# Nanobody mutations against a SpoIIAA-like protein from Hymenobacter

The target, a SpoIIAA-like protein from Hymenobacter, possibly one domain of it: MNTVVYDSPGFTLIQDSCQEWLLLEWRGLHDATTIEQCCGIVLENVRRTRYTKILDDASEILDGWRETIDWIEKNFFRRLAAEGVQYVALVNAMDWPARQCMGTLLRHIEQPRVDMFDFDEVAQARTWLQAASTVPAR

The starting binder, a nanobody of 117 residues: QVQLVESGGGLVQAGGSLRLSCAASGILSRMNRVAWYRQDPGKQRALVARIRLSGDILYDDSVKGRFTISRDNAKNTVHLQMNSLKPEDTAVYYCNALSLKKREFYWGQGTQVTVSS

The two are predicted to dock like this:
């Protein structure tokens, strides 16, 4: 069951209650303000659901957030891990400048476990995420 | 200058079908994402379905199995086939498109769908 929890021109958050993961769909231009707002919404919903898996689909994101990469690693990905997220399937951007930002971001992430898939590999990303084993947080 | 035009709305009895179409003055087949939204009076627009250039499709759960989104690249249109219509499907339906190349979102003017019991 796919429930749209939040929707805006640049970002949609979907709760998949059958798979027990959150689906993030990023698109268009973003800056530090919009990134921080959307990441906050994701963190609130991780706390609410206690889901351990995220499908992070950035296939349609554009650039503009390069200077926010350190913040994203420190205040989003580390916080996801602290809140119990164990696996993130990250779907890479189509846009070349955005792919540069994604590559830099991926190199900074130490936790949670993140695997990257190309923009046309969403099905493979879902399969990997389905197969990923989780351990209850304590 | 891209302008989206919706068509195919109207009045239909419950259980009936309608086919909405979205056409563009530009090239809709090059849009990275085309979506249908609905708007109920006094509410924000809600996503109904979207199709990406890759062919990837997402439906809201309320319409899954009843509605089908499709892209016709030859006619440069996107369709929403609406089957098994219910009175709660009554709304104004809008076409929305994203072009990554143009770095823009586009909206149509909307088409009314009314489902009588």
């Amino acid at each position: 069951m796919n429930t749209v929890v939040y929707d805006s021109p640049g970002f949609t958050l979907i709760q998949d209650s059958c798979q027990e993961w959150l689906l993030l769909e990023w698109r268009g231009l973003h800056d530090a303000t919009t990134i921080e707002q959307c990441c906050g919404i994701v963190l609130e919903n991780v706390r609410r659901t206690r889901y351990t898996k995220i499908l992070d689909d950035a296939s349609e994101i554009l650039d503009g957030w390069r200077e926010t990469i350190d913040w994203i690693e420190k205040n989003f990905f580390r916080r996801l891990a602290a809140e119990g997220v164990q696996y993130v399937a990250l779907v890479n951007a189509m846009d070349w400048p955005a792919r540069q930002c994604m590559g830099t971001l991926l190199r900074h992430i130490e936790q949670p476990r993140v695997d990257m898939f190309d923009f046309d590999e969403v099905a493979q990303a879902r399969t990997w995420l389905q197969a990923a084993s989780t351990v209850p947080a304590r | 200058q891209v302008q989206l035009v919706e068509s195919g709305g109207g009045l239909v009895q419950a259980g009936g079908s309608l086919r909405l179409s979205c056409a563009a003055s530009g090239i809709l087949s090059r849009m990275n994402r085309v979506a249908w939204y609905r708007q109920d009076p006094g509410k924000q627009r809600a996503l109904v379905a979207r199709i990406r250039l890759s062919g990837d499709i997402l439906y809201d759960d309320s319409v899954k199995g009843r509605f089908t989104i499709s892209r016709d690249n030859a006619k440069n249109t996107v369709h929403l086939q609406m089957n098994s219509l219910k009175p709660e499907d009554t709304a104004v339906y809008y076409c929305n498109a994203l072009s990554l190349k143009k770095r823009e979102f586009y909206w149509g003017q909307g088409t009314q769908v009314t489902v009588s019991s």

Numbering is sequential along each chain, with no antibody scheme. The site spans target strands bearing Asp7, Ile14, Glu25 and Arg27, and loops bearing Pro9, Glu60, Leu62 and Asp63. The nanobody meets it with all three CDRs and some framework residues.

All structures and changes in binding here come from calculation, not experiment. Each design is compared with the baseline, the best design so far, and its mutations carry forward only if it improves on it.

## Lysine in place of Leu58

This CDR2 mutation is predicted to diminish binding. Leu58 packs against the target's Ile14, whereas lysine only grazes it and the target's Asn2, Leu23 and Glu25. The binder's Arg52 also loses its salt bridge to Glu25. Giving up a hydrophobic contact without forming an ion pair probably explains the cost.

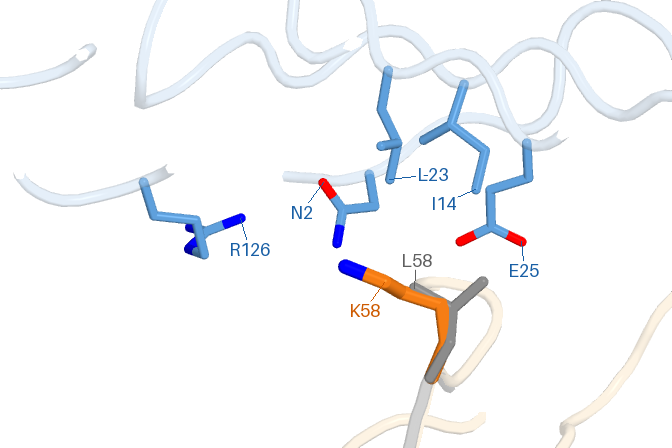
Lysine in place of Leu58 near Asn2, Ile14, Leu23 and Glu25, with the old side chain gray, the new one orange and target residues blue. Only one of the repeated predictions is pictured each time, with dashes for its possible hydrogen bonds; only those that persist from model to model count as bonds in the text.

## Valine in place of Asn32

Computed binding falls sharply with valine at this CDR1 position. Asn32 lightly touches the target's Glu60 and Met94, and valine packs against Met94. That nonpolar pairing looks reasonable, so the contacts do not explain the loss.

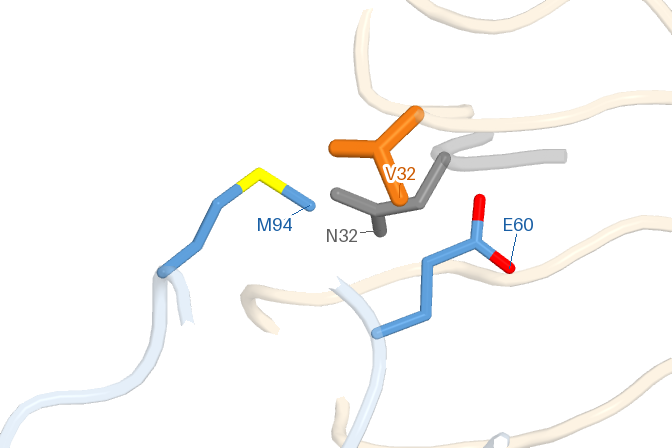
Valine in place of Asn32, with the target's Glu60 and Met94.

## Glutamate in place of Arg33, lysine in place of Arg50

The calculation strongly disfavors this pair and finds no reliable binding mode. In the baseline, Arg33 of CDR1 lies against the target's Arg27 despite their like charges, and Arg50 of CDR2 forms a salt bridge with the target's Glu25. On paper, glutamate complements Arg27 and lysine keeps the charge that Glu25 attracts, so charge matching alone seems a poor guide.

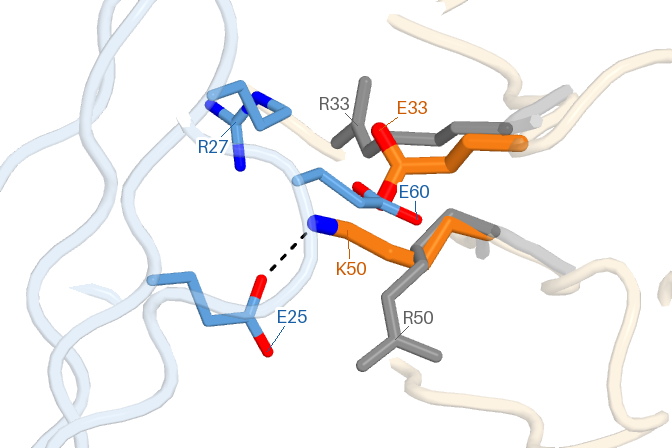
Glutamate in place of Arg33 and lysine in place of Arg50, with the target's Glu25, Arg27 and Glu60.

## Glutamate in place of Arg50, threonine in place of Arg52

These CDR2 mutations are predicted to be highly deleterious, leaving the nanobody's placement uncertain. Both arginines pair with the target's Glu25, and Arg52 also reaches Asp57 and Glu60. Removing both positive charges and adding a negative one plausibly repels this acidic patch, though neither mutation can be singled out.

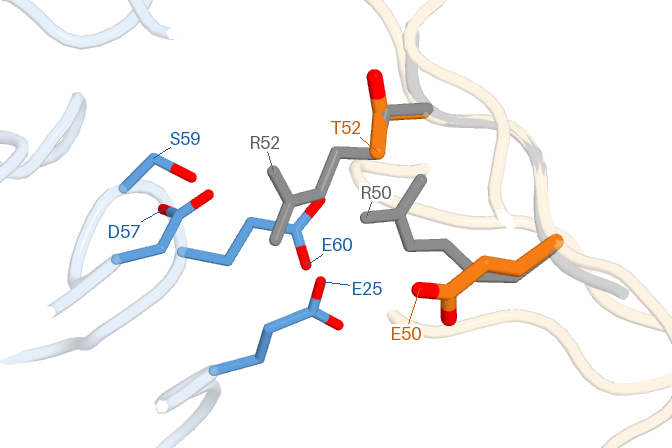
Glutamate in place of Arg50 and threonine in place of Arg52, laid onto the baseline pose near Glu25, Asp57 and Glu60.

## Asparagine in place of Arg52, arginine in place of Glu104

Together these are predicted to boost binding, and both enter the baseline. Asn52 gives up the arginine's salt bridges and only brushes the target's Glu25 and Asp57. CDR3 position 104 makes no lasting contact before or after.

Elsewhere, the binder's Asn32 settles against the target's Glu60 and Met94, and Arg33 gains a backbone hydrogen bond with Glu60, while framework Asp61 leaves the target's N-terminus. The shorter residue 52 may let CDR1 approach, and Arg104 may suit an acidic target from a distance, but their effects cannot be separated.

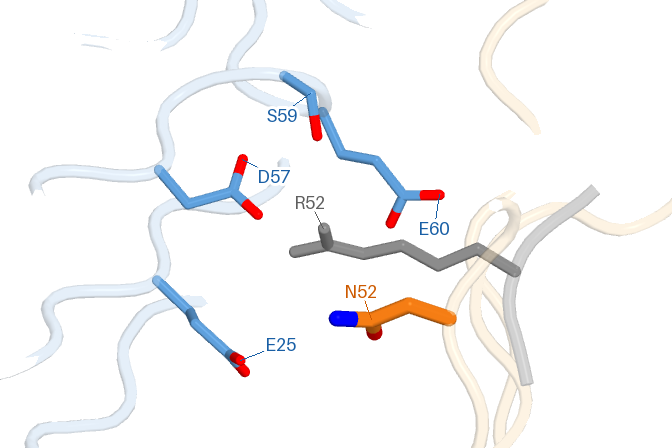
Asparagine in place of Arg52, with the target's Glu25, Asp57 and Glu60.

## Arginine in place of Leu98, serine in place of Leu100

This CDR3 pair is predicted to destabilize the complex severely, and no dependable model results. Leu98 packs on the target's Arg27, Gly28 and Glu60, and Leu100 on Glu60, Leu62 and Met94. The likely cost is lost nonpolar surface, perhaps compounded by a new positive charge near Arg27.

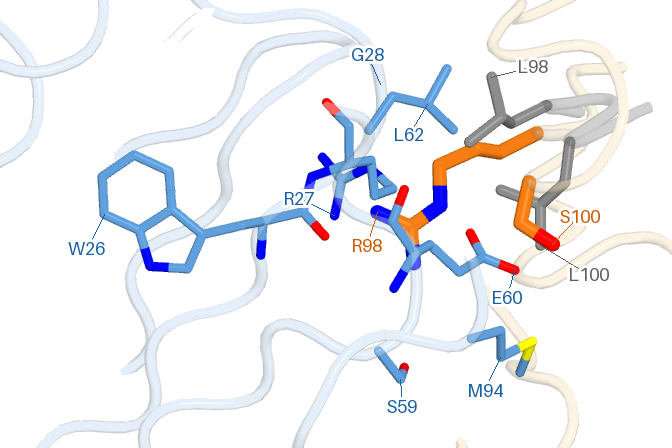
Arginine in place of Leu98 and serine in place of Leu100, overlaid on the baseline pose near Arg27, Gly28, Glu60, Leu62 and Met94.

## Proline in place of Asp56, isoleucine in place of Leu100

Computed binding drops steeply, and the nanobody has no well-defined position. Asp56 of CDR2 only skims the target's Val122 and Arg126, but proline could distort its loop. Isoleucine stays hydrophobic, yet branches nearer the backbone and may fit the target's Glu60, Leu62 and Met94 less well. Either could be responsible.

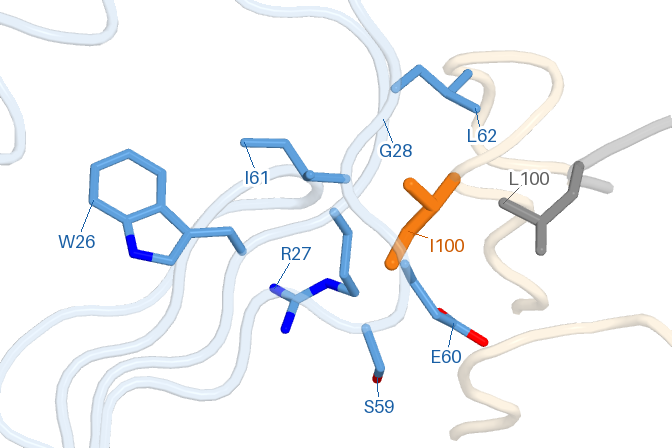
Isoleucine in place of Leu100, laid onto the baseline pose near Glu60, Ile61 and Leu62.

## Proline in place of Arg30, leucine in place of Met31

The calculation favors this CDR1 pair, and both mutations join the baseline. Neither position holds a steady target contact, before or after. The recent contacts of the binder's Asn32 and Arg33 with the Glu60 region disappear, and its Asp56 approaches the like-charged Glu25 of the target. None of this explains the gain, which might reflect a stiffer or reshaped loop.

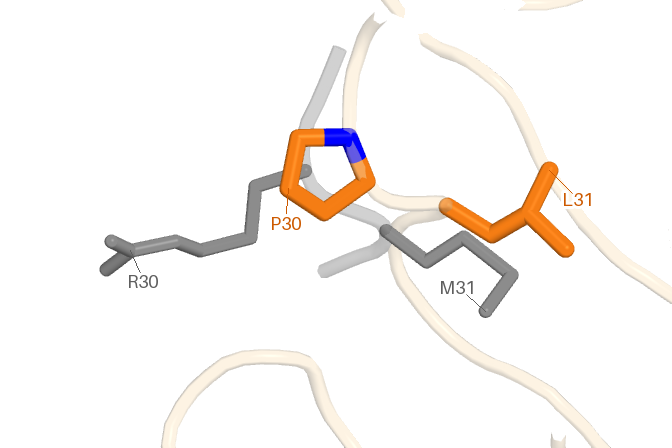
Proline in place of Arg30 and leucine in place of Met31, with no target residue close enough to draw.

## Glutamine in place of Arg50, serine in place of Leu100

A large loss of binding is predicted, with no trustworthy arrangement of the complex. Glutamine cannot keep Arg50's salt bridge to the target's Glu25, and serine is too small and polar to reproduce Leu100's packing on Glu60, Leu62 and Met94. The share due to each is unknown.

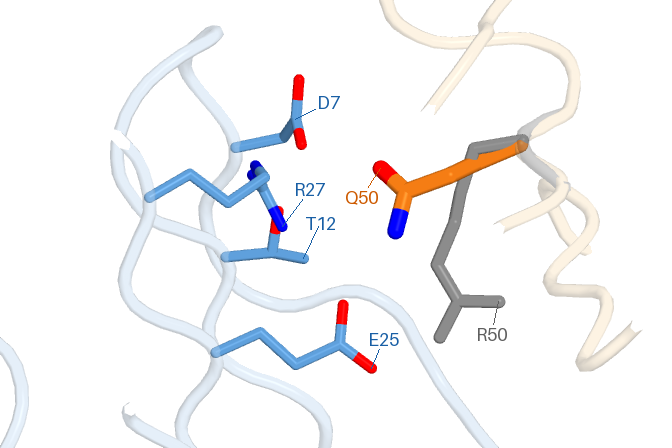
Glutamine in place of Arg50, overlaid on the baseline pose near Asp7, Thr12, Glu25 and Arg27.

## Lysine in place of Arg33, glutamate in place of Leu98

This design is strongly disfavored by the calculation, which cannot settle on a pose. Baseline Arg33 now forms a salt bridge with the target's Asp7 while still lying against Arg27, and Leu98 packs on Arg27 and Glu60. Lysine retains the like charge beside Arg27, and glutamate would bring an acid next to Glu60, a plausible but unisolated source of the loss.

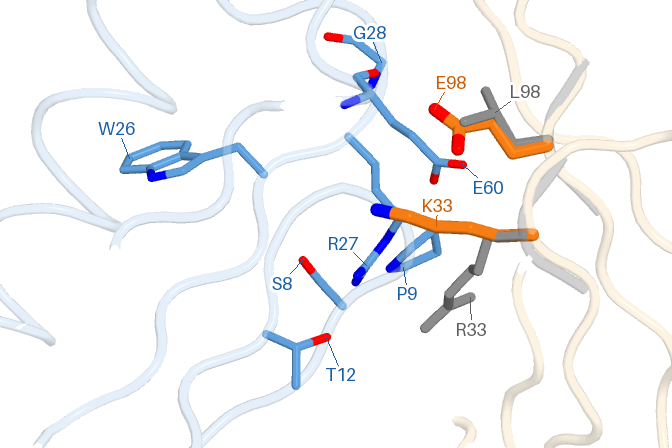
Lysine in place of Arg33 and glutamate in place of Leu98, laid onto the baseline pose near Pro9, Arg27, Gly28 and Glu60.

## Threonine in place of Arg33

Threonine here is predicted to stabilize the complex and is carried into the baseline. It gives up the salt bridge to the target's Asp7 but still packs on Arg27, now without a like charge. It also hydrogen bonds with the target's Glu60, through both side chain and backbone.

The binder's Arg50 leaves Glu25 to take over Asp7 and hydrogen bond with Thr12. Framework Tyr37 shifts its packing from Asp7 to Pro9, and Asp56 no longer crowds Glu25. A small hydroxyl-bearing residue seems to suit the space by Arg27 and Glu60 while making room for Arg50.

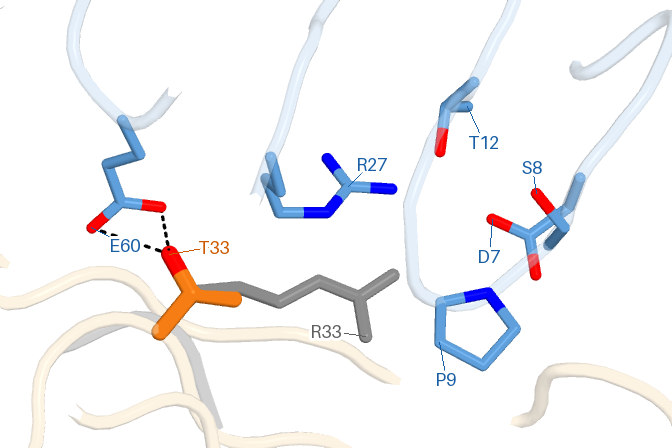
Threonine in place of Arg33, with the target's Asp7, Pro9, Thr12, Arg27 and Glu60.

## Isoleucine in place of Leu58

The mutation is predicted to be neutral, so leucine stays. Both side chains pack on the target's Val4 and Ile14. Given the earlier result with lysine, this patch appears to care more about hydrophobicity than about branching.

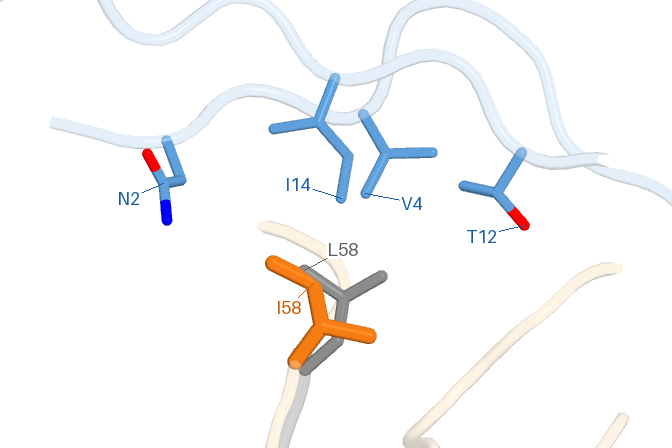
Isoleucine in place of Leu58, with the target's Val4, Thr12 and Ile14.

## Isoleucine in place of Thr33, tyrosine in place of Asn96

Computed binding goes far down, and the modelled placement becomes unreliable. Isoleucine lacks the hydroxyl that Thr33 offers the target's Glu60. Asn96 of CDR3 makes only glancing contact with the target's Pro9, and a tyrosine ring may not fit there. Lost hydrogen bonding and crowding are both possible causes.

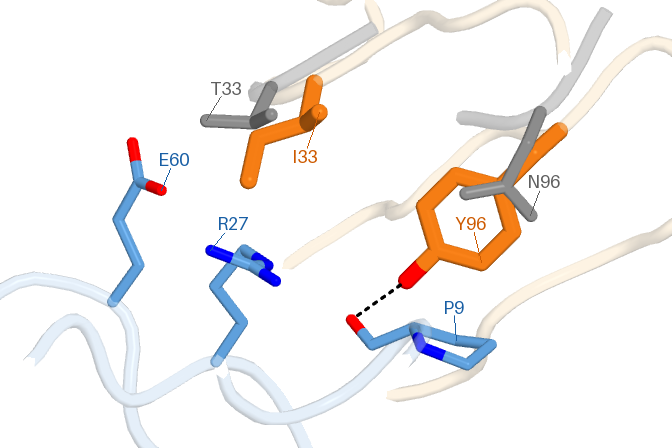
Isoleucine in place of Thr33 and tyrosine in place of Asn96, with the target's Pro9, Arg27 and Glu60.

## Tyrosine in place of Leu100

Tyrosine is predicted to be deleterious. It keeps the packing on the target's Leu62 and Met94, reaches Asp95, and hydrogen bonds to Asp95 and the Met94 backbone. However, it loses Glu60, and while the binder's Leu98 gains Gly28, its Tyr37 comes off Pro9. Exposed hydrogen bonds compete with water and may not repay the loss of leucine's fit.

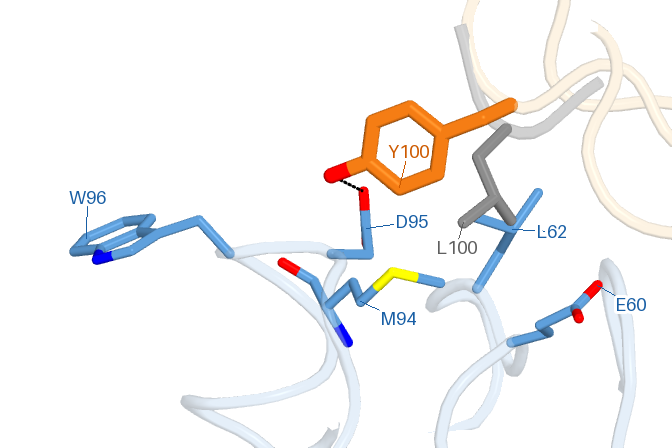
Tyrosine in place of Leu100, with the target's Glu60, Leu62, Met94 and Asp95.

## Lysine in place of Leu100

This mutation is predicted to diminish binding greatly. Despite the nearby acids, lysine holds no stable contact where leucine packed on the target's Glu60, Leu62 and Met94. The binder's Leu98 trades Glu60 for Gly28, Phe105 loses Gly28, and Tyr37 loses Pro9. Leu100 appears to be a hydrophobic anchor that helps seat its neighbors.

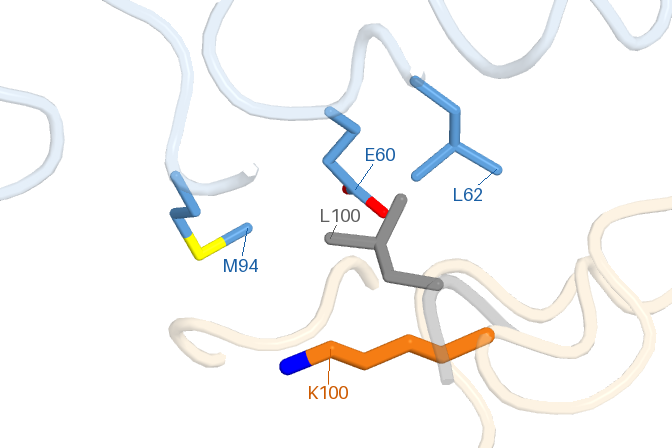
Lysine in place of Leu100, with the target's Glu60, Leu62 and Met94.

## Isoleucine in place of both Leu98 and Phe105

Computed binding goes down with this CDR3 pair. Residue 98 shifts from the target's Glu60 to Arg27. Phe105 spreads across the target's Pro9, Gly10, Arg27 and Gly28, whereas isoleucine keeps only Pro9. A flat ring probably covers these glycine-bearing loops better, although the mutation at 98 may also contribute.

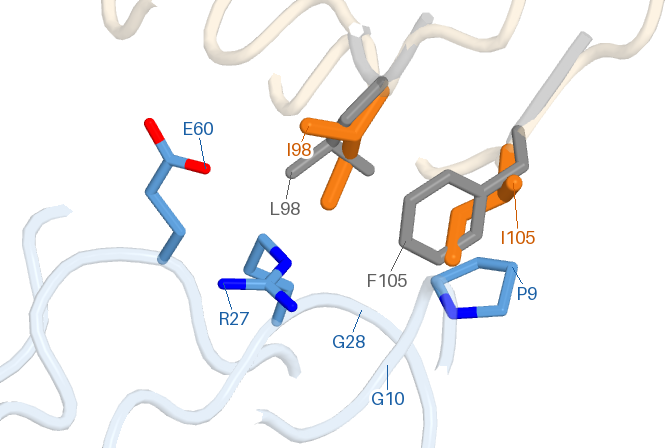
Isoleucine in place of both Leu98 and Phe105, with the target's Pro9, Gly10, Arg27, Gly28 and Glu60.

## Tyrosine in place of Arg50, isoleucine in place of Leu98

The pair is predicted to destabilize the complex heavily, with no convincing bound structure. Arg50 pairs with the target's Asp7, hydrogen bonds to Thr12 and lies against the like-charged Arg27. Tyrosine cannot supply that salt bridge, and isoleucine may disturb Leu98's packing on Glu60. The preceding design kept a pose with Ile98, which casts suspicion on tyrosine without isolating it.

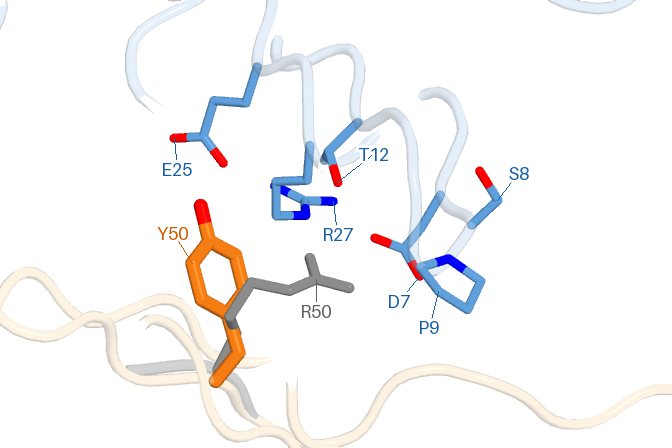
Tyrosine in place of Arg50, laid onto the baseline pose near Asp7, Thr12, Glu25 and Arg27.

## The best design and what the target wants

The best design overall carries Pro30, Leu31, Thr33, Asn52 and Arg104: QVQLVESGGGLVQAGGSLRLSCAASGILSPLNTVAWYRQDPGKQRALVARINLSGDILYDDSVKGRFTISRDNAKNTVHLQMNSLKPEDTAVYYCNALSLKKRRFYWGQGTQVTVSS

It is predicted to bind far better than the starting nanobody, and its interface is modelled with confidence.

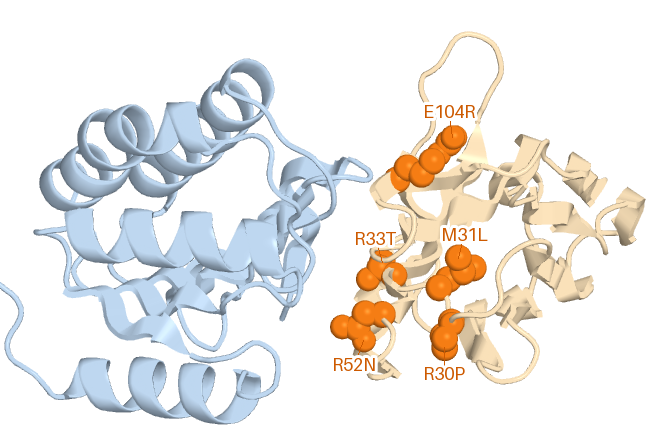
The final complex, with the target pale blue, the binder pale orange and side chains that differ from the start as orange spheres.

The predictions favor nonpolar packing from CDR3. Binder position 100 has the firmest evidence, preferring leucine against the target's Glu60, Leu62 and Met94 to either tyrosine or lysine. Leucine at 98 on Glu60 and a flat ring at 105 over Pro9, Gly10, Arg27 and Gly28 look worth keeping, though they were changed only in pairs. In CDR2, position 58 takes leucine or isoleucine against Val4 and Ile14.

Among polar contacts, the predictions favor threonine over arginine at 33, beside the target's Arg27 and Glu60. They also point to arginine at 50, paired with Asp7, since every design replacing it fares much worse, always with a second mutation present. The binder's Arg103 forms salt bridges with Asp63 and Asp95, and framework Tyr37, Leu47 and Trp107 cover Asp7 and Pro9, but these positions are untested.

The calculation argues against lysine on the hydrophobic patches, valine at 32, and adding polar contacts at the expense of packing. It does not require every salt bridge, as the best design does without those of Arg52.